# Minibinder variants against a Flavobacteriaceae PpiC domain-containing protein

A surface that mixes greasy side chains with charges and exposed backbone is awkward to bind, because a partner must cover the nonpolar parts while making up for the water it strips from the polar ones. This site on a PpiC domain-containing protein from Flavobacteriaceae posed that problem for a 64-residue helical minibinder. Binding was never measured, and all structures and effects described here came from a structure prediction model.

Target sequence: MKKLLLVFALFTSIIHAQEDNTTELDLITDTSSAEAFIKANKSKGNKLITFNEEKHKSVLATDLFKLPFGGKTTTENNFEKTTYKVVEKNTVTHYRLSYILLDSQQMEASKTKAYRERIIASYHNGSPFDFLAKKYSVADNATRGGDTGWFTKDNVSLFFDVDVIENNHTEHEIYTLDNEEKGLYYIVLNTHQPKEIKEIKVLKIVEQKN

Starting binder: DREDDEDFFLLRLLYRGRELREAGMSEEEIEAVLRRMAEDWLAGREKPLHSAEEFIELYRRLRN

The predicted pose of the binder on its target:
Amino acid sequence: MKKLLLVFALFTSIIHAQEDNTTELDLITDTSSAEAFIKANKSKGNKLITFNEEKHKSVLATDLFKLPFGGKTTTENNFEKTTYKVVEKNTVTHYRLSYILLDSQQMEASKTKAYRERIIASYHNGSPFDFLAKKYSVADNATRGGDTGWFTKDNVSLFFDVDVIENNHTEHEIYTLDNEEKGLYYIVLNTHQPKEIKEIKVLKIVEQKN
Amino acid sequence: DREDDEDFFLLRLLYRGRELREAGMSEEEIEAVLRRMAEDWLAGREKPLHSAEEFIELYRRLRN
């Protein structure tokens, strides 16, 4: 209780606990208890929000990332008071690379692999990887030069085998992956090192003043 | 060259059709998607060897 009051001192002098929800907020310590609070208190505007520091660059998001776990901030107007409480802080490993996908469904696997080696040779001879991906890749991201954007372990099955995540590929390494069962053959360029990206879950509580 | 570019675009159409079929889309809906994709790809091209409808005819013959 007293440490919660010290957190609020950033905006006001030290004051005894006088807010209606002080004890109830103290019981909200994680995502599970925040979800239980929302279910029990279906007031408009109460919700659990996930912020990702690479995706969410607003002034609000930036300020919330500065709070410690369990930290709170409050905004207020004549009609309502809004409290944001950080109930979860995580660091999630994100990966980013570029690839070229070849589908051997229309040609023999050996011919597809030989063609892959010719594309790799063109890369080593100075052709930019994004140009080669735009020309040769059958993947949807071909128009973006084969770039995956930042992704997590939860998304790895959408692109290819878990091998990409579990192996320590060096920056700028080029390598191949084979899904012989599906006839899918990849050229992968490790364009970025893994990045640790902060995520927070924030309970938003809206209280009417009248 | 132009012929090689269109051959690789056809491979891309075939792969996209495979993805949509595996996702449960009907062939009629798949062809509508692929026709728009071909139209978009052709819009940036001079003197193409195939029209969008000719690409769809090739897709129909070559799909598995």
């Amino acid at each position: 209780m007293k440490k919660l009051l010290l957190v609020f001192a950033l905006f006001t002098s030290i004051i005894h606990a006088q807010e209606d929800n002080t004890t109830e907020l103290d019981l909200i310590t994680d995502t599970s208890s925040a979800e239980a609070f929302i279910k029990a208190n279906k007031s408009k505007g109460n919700k659990l929000i996930t912020f990702n520091e690479e995706k969410h660059k607003s002034v609000l998001a930036t300020d919330l990332f500065k709070l410690p776990f369990g930290g709170k901030t409050t905004t207020e107007n004549n009609f309502e008071k809004t409290t944001y409480k950080v109930v979860e802080k995580n660091t999630v490993t994100h990966y980013r690379l570029s690839y070229i996908l070849l589908d051997s469904q229309q040609m023999e696997a050996s011919k597809t692999k030989a063609y892959r080696e010719r594309i790799i040779a063109s890369y080593h001879n100075g052709s930019p990887f994004d140009f080669l991906a735009k020309k040769y890749s059958v993947a949807d991201n071909a128009t973006r030069g084969g770039d995956t954007g930042w992704f997590t372990k939860d998304n790895v099955s959408l692109f290819f085998d878990v091998d990409v995540i579990e192996n320590n590929h060096t920056e700028h390494e080029i390598y191949t992956l084979d899904n012989e069962e599906k006839g899918l053959y990849y050229i992968v360029l490790n364009t970025h090192q893994p990045k640790e990206i902060k995520e927070i879950k924030v309970l938003k509580i809206v209280e009417q003043k009248n | 060259d132009r012929e090689d570019d269109e051959d690789f675009f056809l491979l891309r159409l075939l792969y996209r059709g495979r993805e949509l079929r595996e996702a449960g889309m009907s062939e009629e809906e798949i062809e509508a998607v692929l026709r728009r994709m071909a139209e978009d790809w052709l819009a940036g091209r001079e003197k193409p060897l195939h029209s969008a409808e000719e690409f769809i005819e090739l897709y129909r013959r070559l799909r598995n």

Residue numbers above 100 refer to the target, and those up to 64 to the binder. The site comprised helical residues (Y115, R118, A133 to Y136), strand residues (L101 to D103, L184) and loop residues (Q105 to M107, S137, V138, A142). The binder faced it mainly with helix 1. Each mutant was compared with the reference, meaning the best design up to that point.

## Helix 1 and the target's K134 to V138 stretch

The first mutant combined D5->K and R12->E, both in helix 1. D5 had only grazed target K135, while R12 had hydrogen bonded to the backbone of K134 and S137 and rested against V138. Predicted binding was far weaker, and the starting design remained the reference. The model could not place the mutant with confidence. Glutamate cannot donate hydrogen bonds to backbone carbonyls as arginine does, and a lysine near K135 may be repelled, so either charge reversal could have contributed.

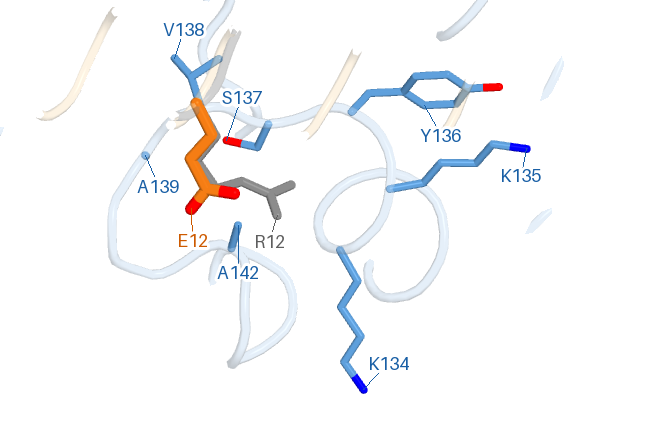
R12->E laid onto the earlier design's pose near target K134, S137 and V138, with the old side chain gray, the new one orange and target residues blue. Each close-up shows one of several predicted models, with close polar atoms joined by dashes; some don't hold up in repeat predictions, and the text doesn't count them.

## Helix 2 and the edges of the interface

E39->R in helix 2 came with N64->Q at the binder's C terminus. E39 had made no lasting contact with the target, and N64 had brushed Q105 and Q106. The calculation favored this mutant, which became the reference. R39 also stayed out of steady contact, Q64 brushed only Q105, and elsewhere D5 gained a salt bridge with target K135. That bridge may have helped, but the contacts did not reveal which change was responsible.

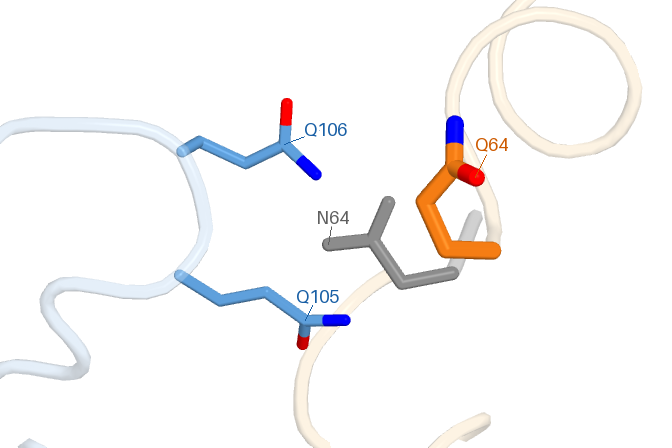
N64->Q beside target Q105 and Q106.

D7->M replaced a helix 1 aspartate that had no regular partner on the target. The result was a far better predicted binder, and the change was carried forward. M7 made light contact with target Y115. So small a contact may not account for the whole gain, and removing a charge next to the nonpolar contacts of F8 and L11 could also have helped, as could methionine's greater tendency to form a helix.

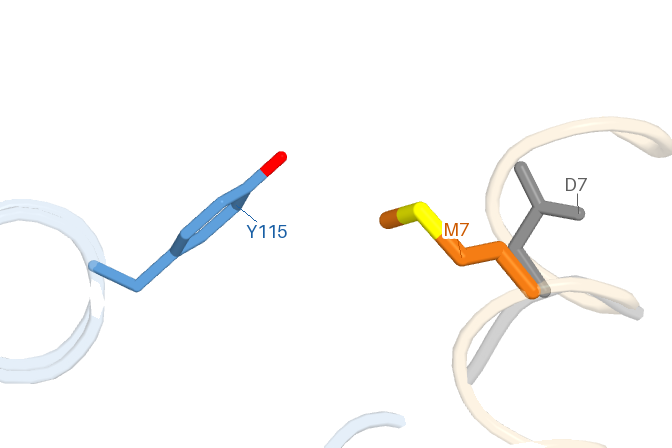
D7->M beside target Y115.

## The middle of helix 1

R12->I exchanged the arginine that bonded to the K134 and S137 backbone and lay against V138 for a branched hydrocarbon. This mutant was far inferior by the score and was dropped. No reliable binding pose emerged. Isoleucine could in principle still meet a valine, so the loss suggested that the position depended on arginine's reach and hydrogen bond donors.

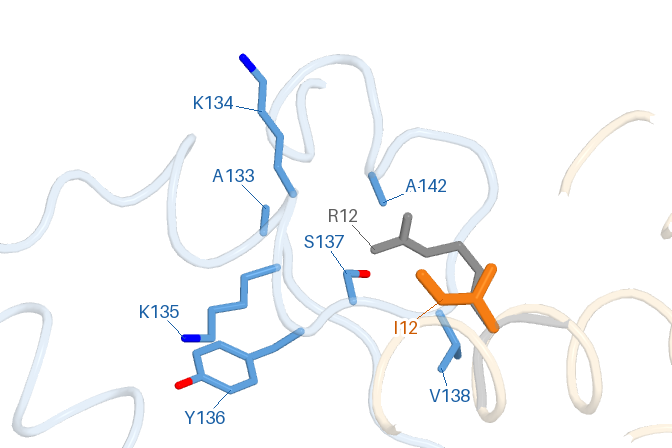
R12->I laid onto the earlier design's pose, with target A133 to V138 and A142.

The next mutant carried L11->V and Y15->D. L11 had lain against target Q106 and M107, and the ring of Y15 had covered L101, D103, V138 and L184. Together the changes were expected to hurt greatly, so the reference stood. The mutant's placement was uncertain. An aspartate would leave the nonpolar patch uncovered and put a negative charge near D103, while valine is shorter than leucine and less suited to a helix. Their shares in the loss could not be separated.

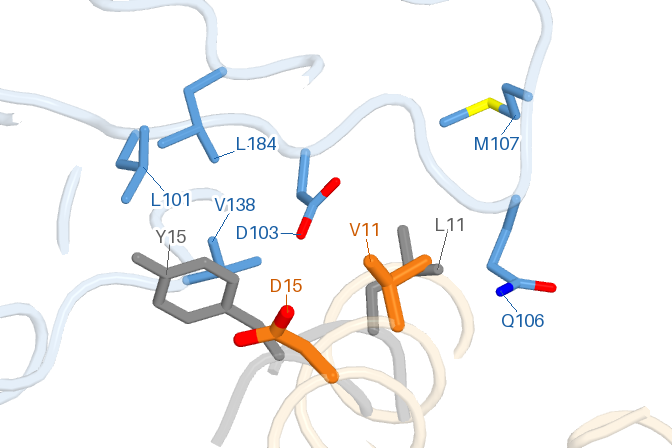
Y15->D and L11->V with target L101, D103, Q106, M107, V138 and L184.

## The target's tyrosines, Y115 and Y136

Binder F8 sat against both Y115 and Y136, and F8->I swapped its ring for an aliphatic side chain. The calculation strongly disfavored the change, and it was not kept. The model found no convincing way to seat the binder. Isoleucine is also hydrophobic, which suggested that the two tyrosines needed the size or flat face of a ring.

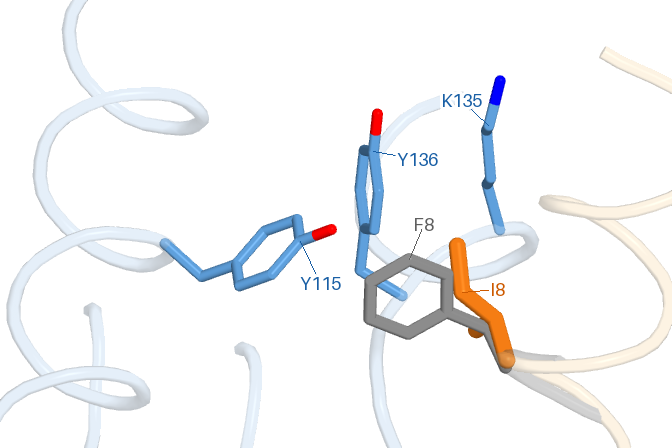
F8->I laid onto the earlier design's pose near target Y115, K135 and Y136.

D4->E, early in helix 1, was paired with R36->Q in helix 2. Neither original residue had engaged the target consistently. Predicted binding was stronger, and both changes entered the reference. E4 formed salt bridges with target R118 and K135 and a hydrogen bond to Y136, whereas Q36 found no steady partner. The extra methylene probably brought the carboxylate within reach of these groups, making E4 the likelier source of the gain, although it was not tested alone.

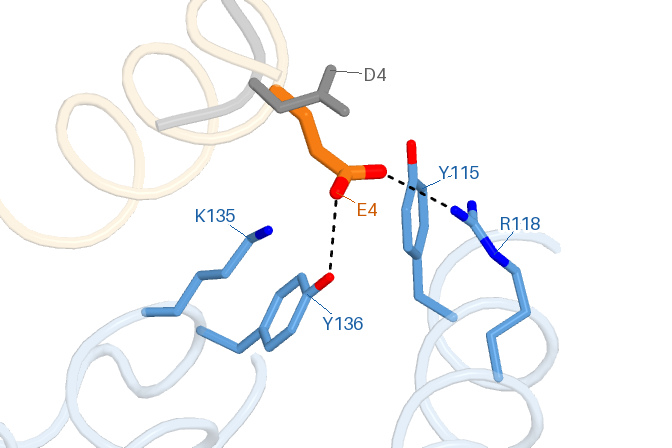
D4->E among target Y115, R118, K135 and Y136.

Another mutant joined F8->V to L62->N in helix 3. F8 had contacted both tyrosines, and L62 had hydrogen bonded through its backbone to target Q106. It was a much poorer predicted binder and was set aside. V8 still met Y136 but no longer reached Y115. N62 preserved the backbone bond, and binder R18 gained a hydrogen bond to the backbone of target K182. Lost packing at position 8 seemed the more plausible cause, though a cost from N62 could not be excluded.

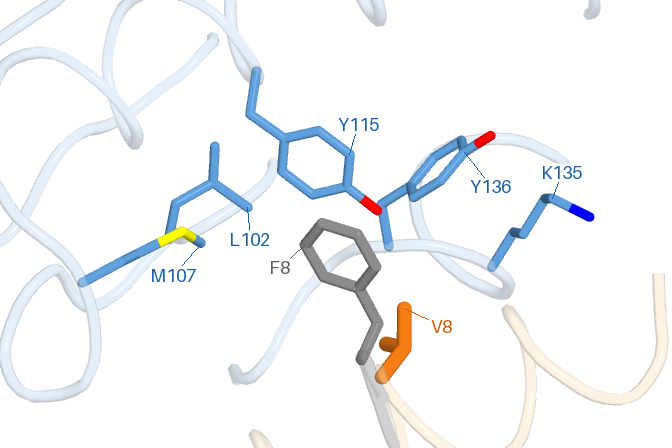
F8->V with target L102, M107, Y115, K135 and Y136.

## The arginines and phenylalanine of helix 1

R12->L and R18->Q were made together. R12 had held the backbone of K134 and S137 beside V138, and R18 had formed a salt bridge with target D103 while leaning on Q105. By the score, the pair was far inferior to the reference, which was retained. The complex could not be modelled with confidence. Leucine has no side-chain donors and glutamine has no charge to offer D103. The result agreed with the other replacements of R12 but did not establish how much R18 mattered.

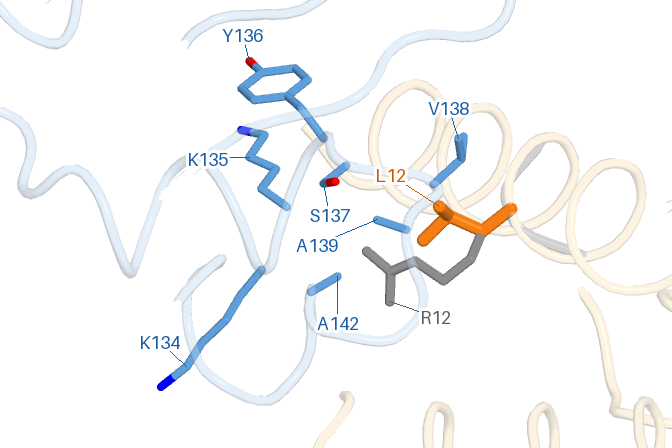
R12->L laid onto the earlier design's pose near target K134, S137 and V138.

F8->V was also made alone, removing the ring that lay against Y115 and Y136 while leaving L62 intact. Predicted binding was much weaker, and the change was discarded. This time no dependable pose was obtained. Valine at position 8 was therefore enough for a large predicted loss without L62->N, probably because it was too small to span the tyrosines.

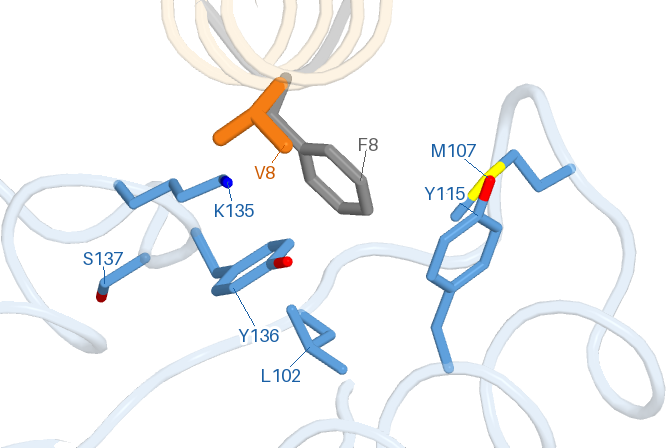
F8->V laid onto the earlier design's pose near target M107, Y115 and Y136.

F8->L put a longer aliphatic residue in place of the same ring at Y115 and Y136. The mutant was heavily disfavored by the calculation and was not adopted. Its position on the target was unresolved. Leucine suits helices well, so the poor helix-forming tendency of valine and isoleucine was unlikely to be the common explanation. All three lacked the broad aromatic surface of phenylalanine.

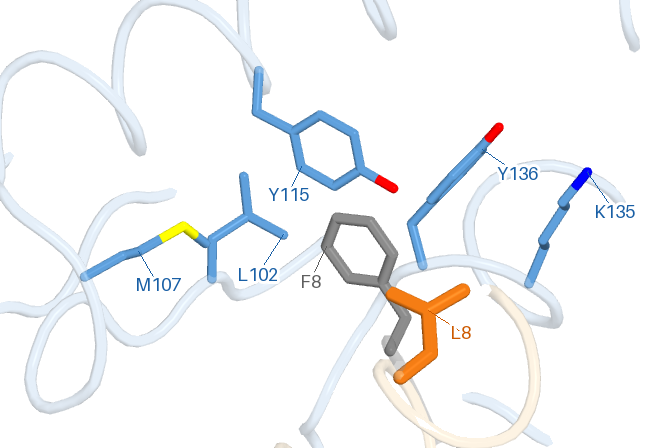
F8->L with target L102, M107, Y115, K135 and Y136.

## The target's glutamine loop and neighboring strands

L62->F and Q64->A altered the binder's C-terminal end, where the L62 backbone bonded to target Q106 and Q64 lightly touched Q105. Predicted binding was essentially unchanged, and the reference kept L62 and Q64. F62 made the same backbone bond, while A64 had no persistent contact. A main-chain bond can survive a change of side chain, which probably explained the tolerance, and the touch on Q105 appeared to be worth little.

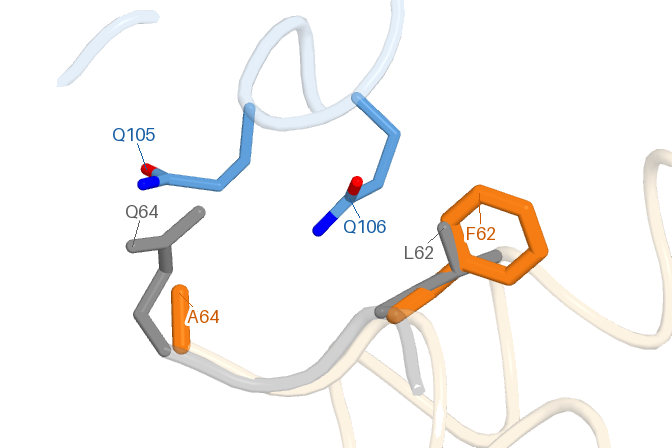
L62->F and Q64->A beside target Q105 and Q106.

Y15->N placed a small amide where the tyrosine had covered L101, D103, V138 and L184. This change was expected to hurt severely, and Y15 stayed. N15 touched V138 and hydrogen bonded to its backbone but lost the strand residues. The salt bridges from R18 to D103 and from E4 to K135 also disappeared, although E4 gained a hydrogen bond to Y115. The new bonds apparently could not replace the ring's packing, which may also have held helix 1 in position for those bridges.

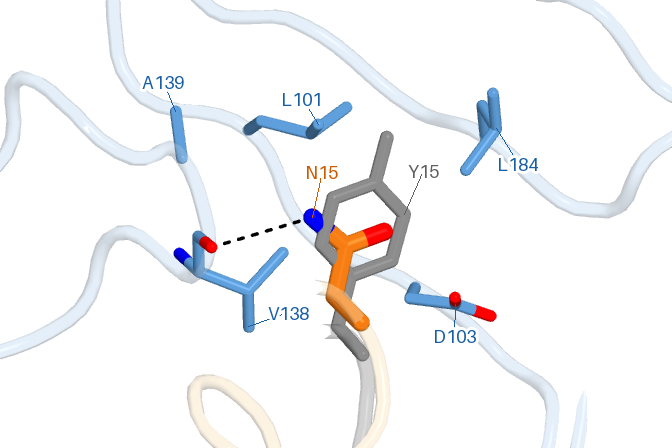
Y15->N with target L101, D103, V138, A139 and L184.

## The contact face of helix 1

F8->R and L14->R introduced positive charges where F8 had met the two tyrosines and L14 had rested on target Q106. The mutant was a far poorer predicted binder and went no further. The model did not settle on a trustworthy pose. R8 would replace a nonpolar ring with a charge near target R118 and K135, a plausible penalty. Since other replacements of F8 were so costly alone, little could be inferred about position 14.

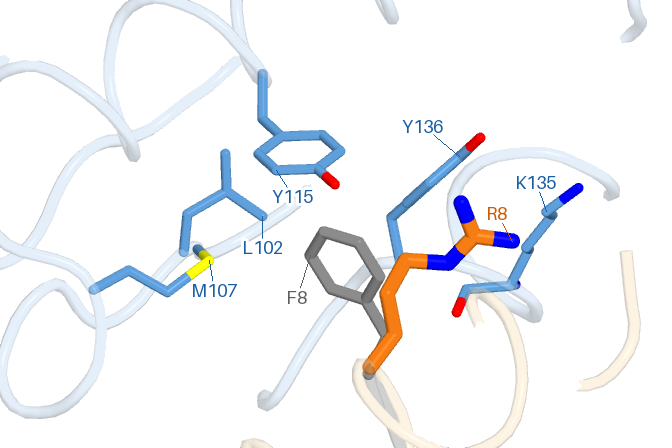
F8->R laid onto the earlier design's pose near target Y115, K135 and Y136.

D5->A was combined with F8->V. In the reference, D5 formed a salt bridge with target K135 and F8 lay against Y115 and Y136. The calculation disfavored the combination by a wide margin, and neither change was kept. The binder could not be reliably positioned. F8->V alone had caused a large loss, so any further cost of removing the D5 bridge remained unknown.

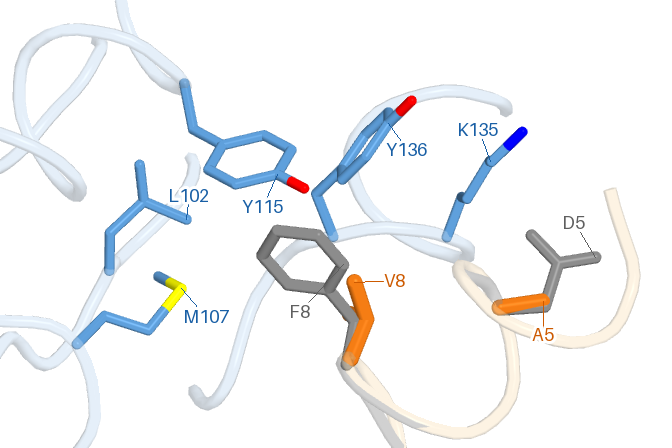
F8->V and D5->A laid onto the earlier design's pose near target Y115, K135 and Y136.

## Helix 3

Y59->W enlarged an aromatic residue of helix 3 that had no sustained contact with the target. The mutant was about level with the reference by the score, and Y59 was retained. W59 likewise made no regular contact, so the larger ring presumably had little to add to or disturb at the interface.

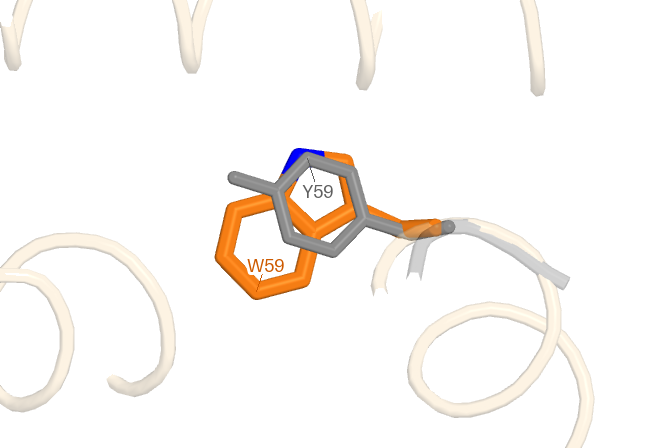
Y59->W, with no target residue close enough to be drawn.

## The whole interface

The best design of the series carried D4->E, D7->M, R36->Q, E39->R and N64->Q. It was a far better predicted binder than the starting design, and its interface was modelled with confidence, with M7 now resting against target Y115.

Final binder: DREEDEMFFLLRLLYRGRELREAGMSEEEIEAVLRQMARDWLAGREKPLHSAEEFIELYRRLRQ

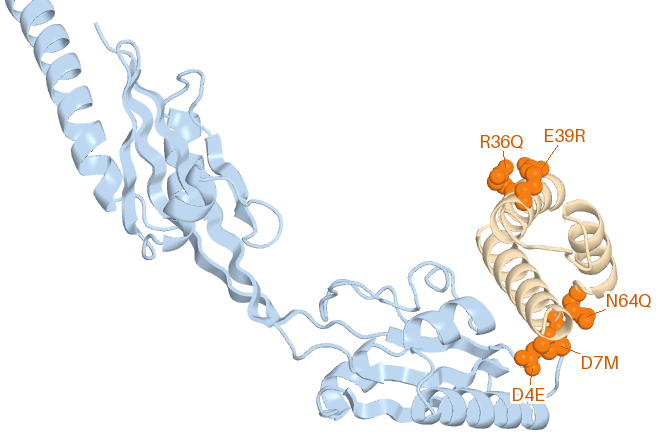
The final complex, with the target pale blue, the binder pale orange and the side chains that differ from the start as orange spheres.

The predictions favored an interface carried by helix 1, with phenylalanine at position 8 against target Y115 and Y136, arginine at 12 donating hydrogen bonds to the K134 and S137 backbone, and tyrosine at 15 covering L101, D103, V138 and L184. Single changes at each of these positions greatly weakened predicted binding. At position 7, beside Y115, nonpolar methionine was strongly preferred to aspartate.

The favored design also had glutamate at 4 reaching R118, K135 and Y136, aspartate at 5 pairing with K135, leucines at 11 and 14 against the Q106 loop, and arginine at 18 opposite D103. These preferences were less certain, because each position was changed only alongside another. Positions 59, 62 and 64 showed some tolerance, and 36 and 39 made no steady contact.

The predictions argued against aliphatic substitutes for F8, small polar residues in place of Y15, and nonpolar or acidic substitutes for R12. They favored keeping those rings and that arginine while adjusting the residues around them.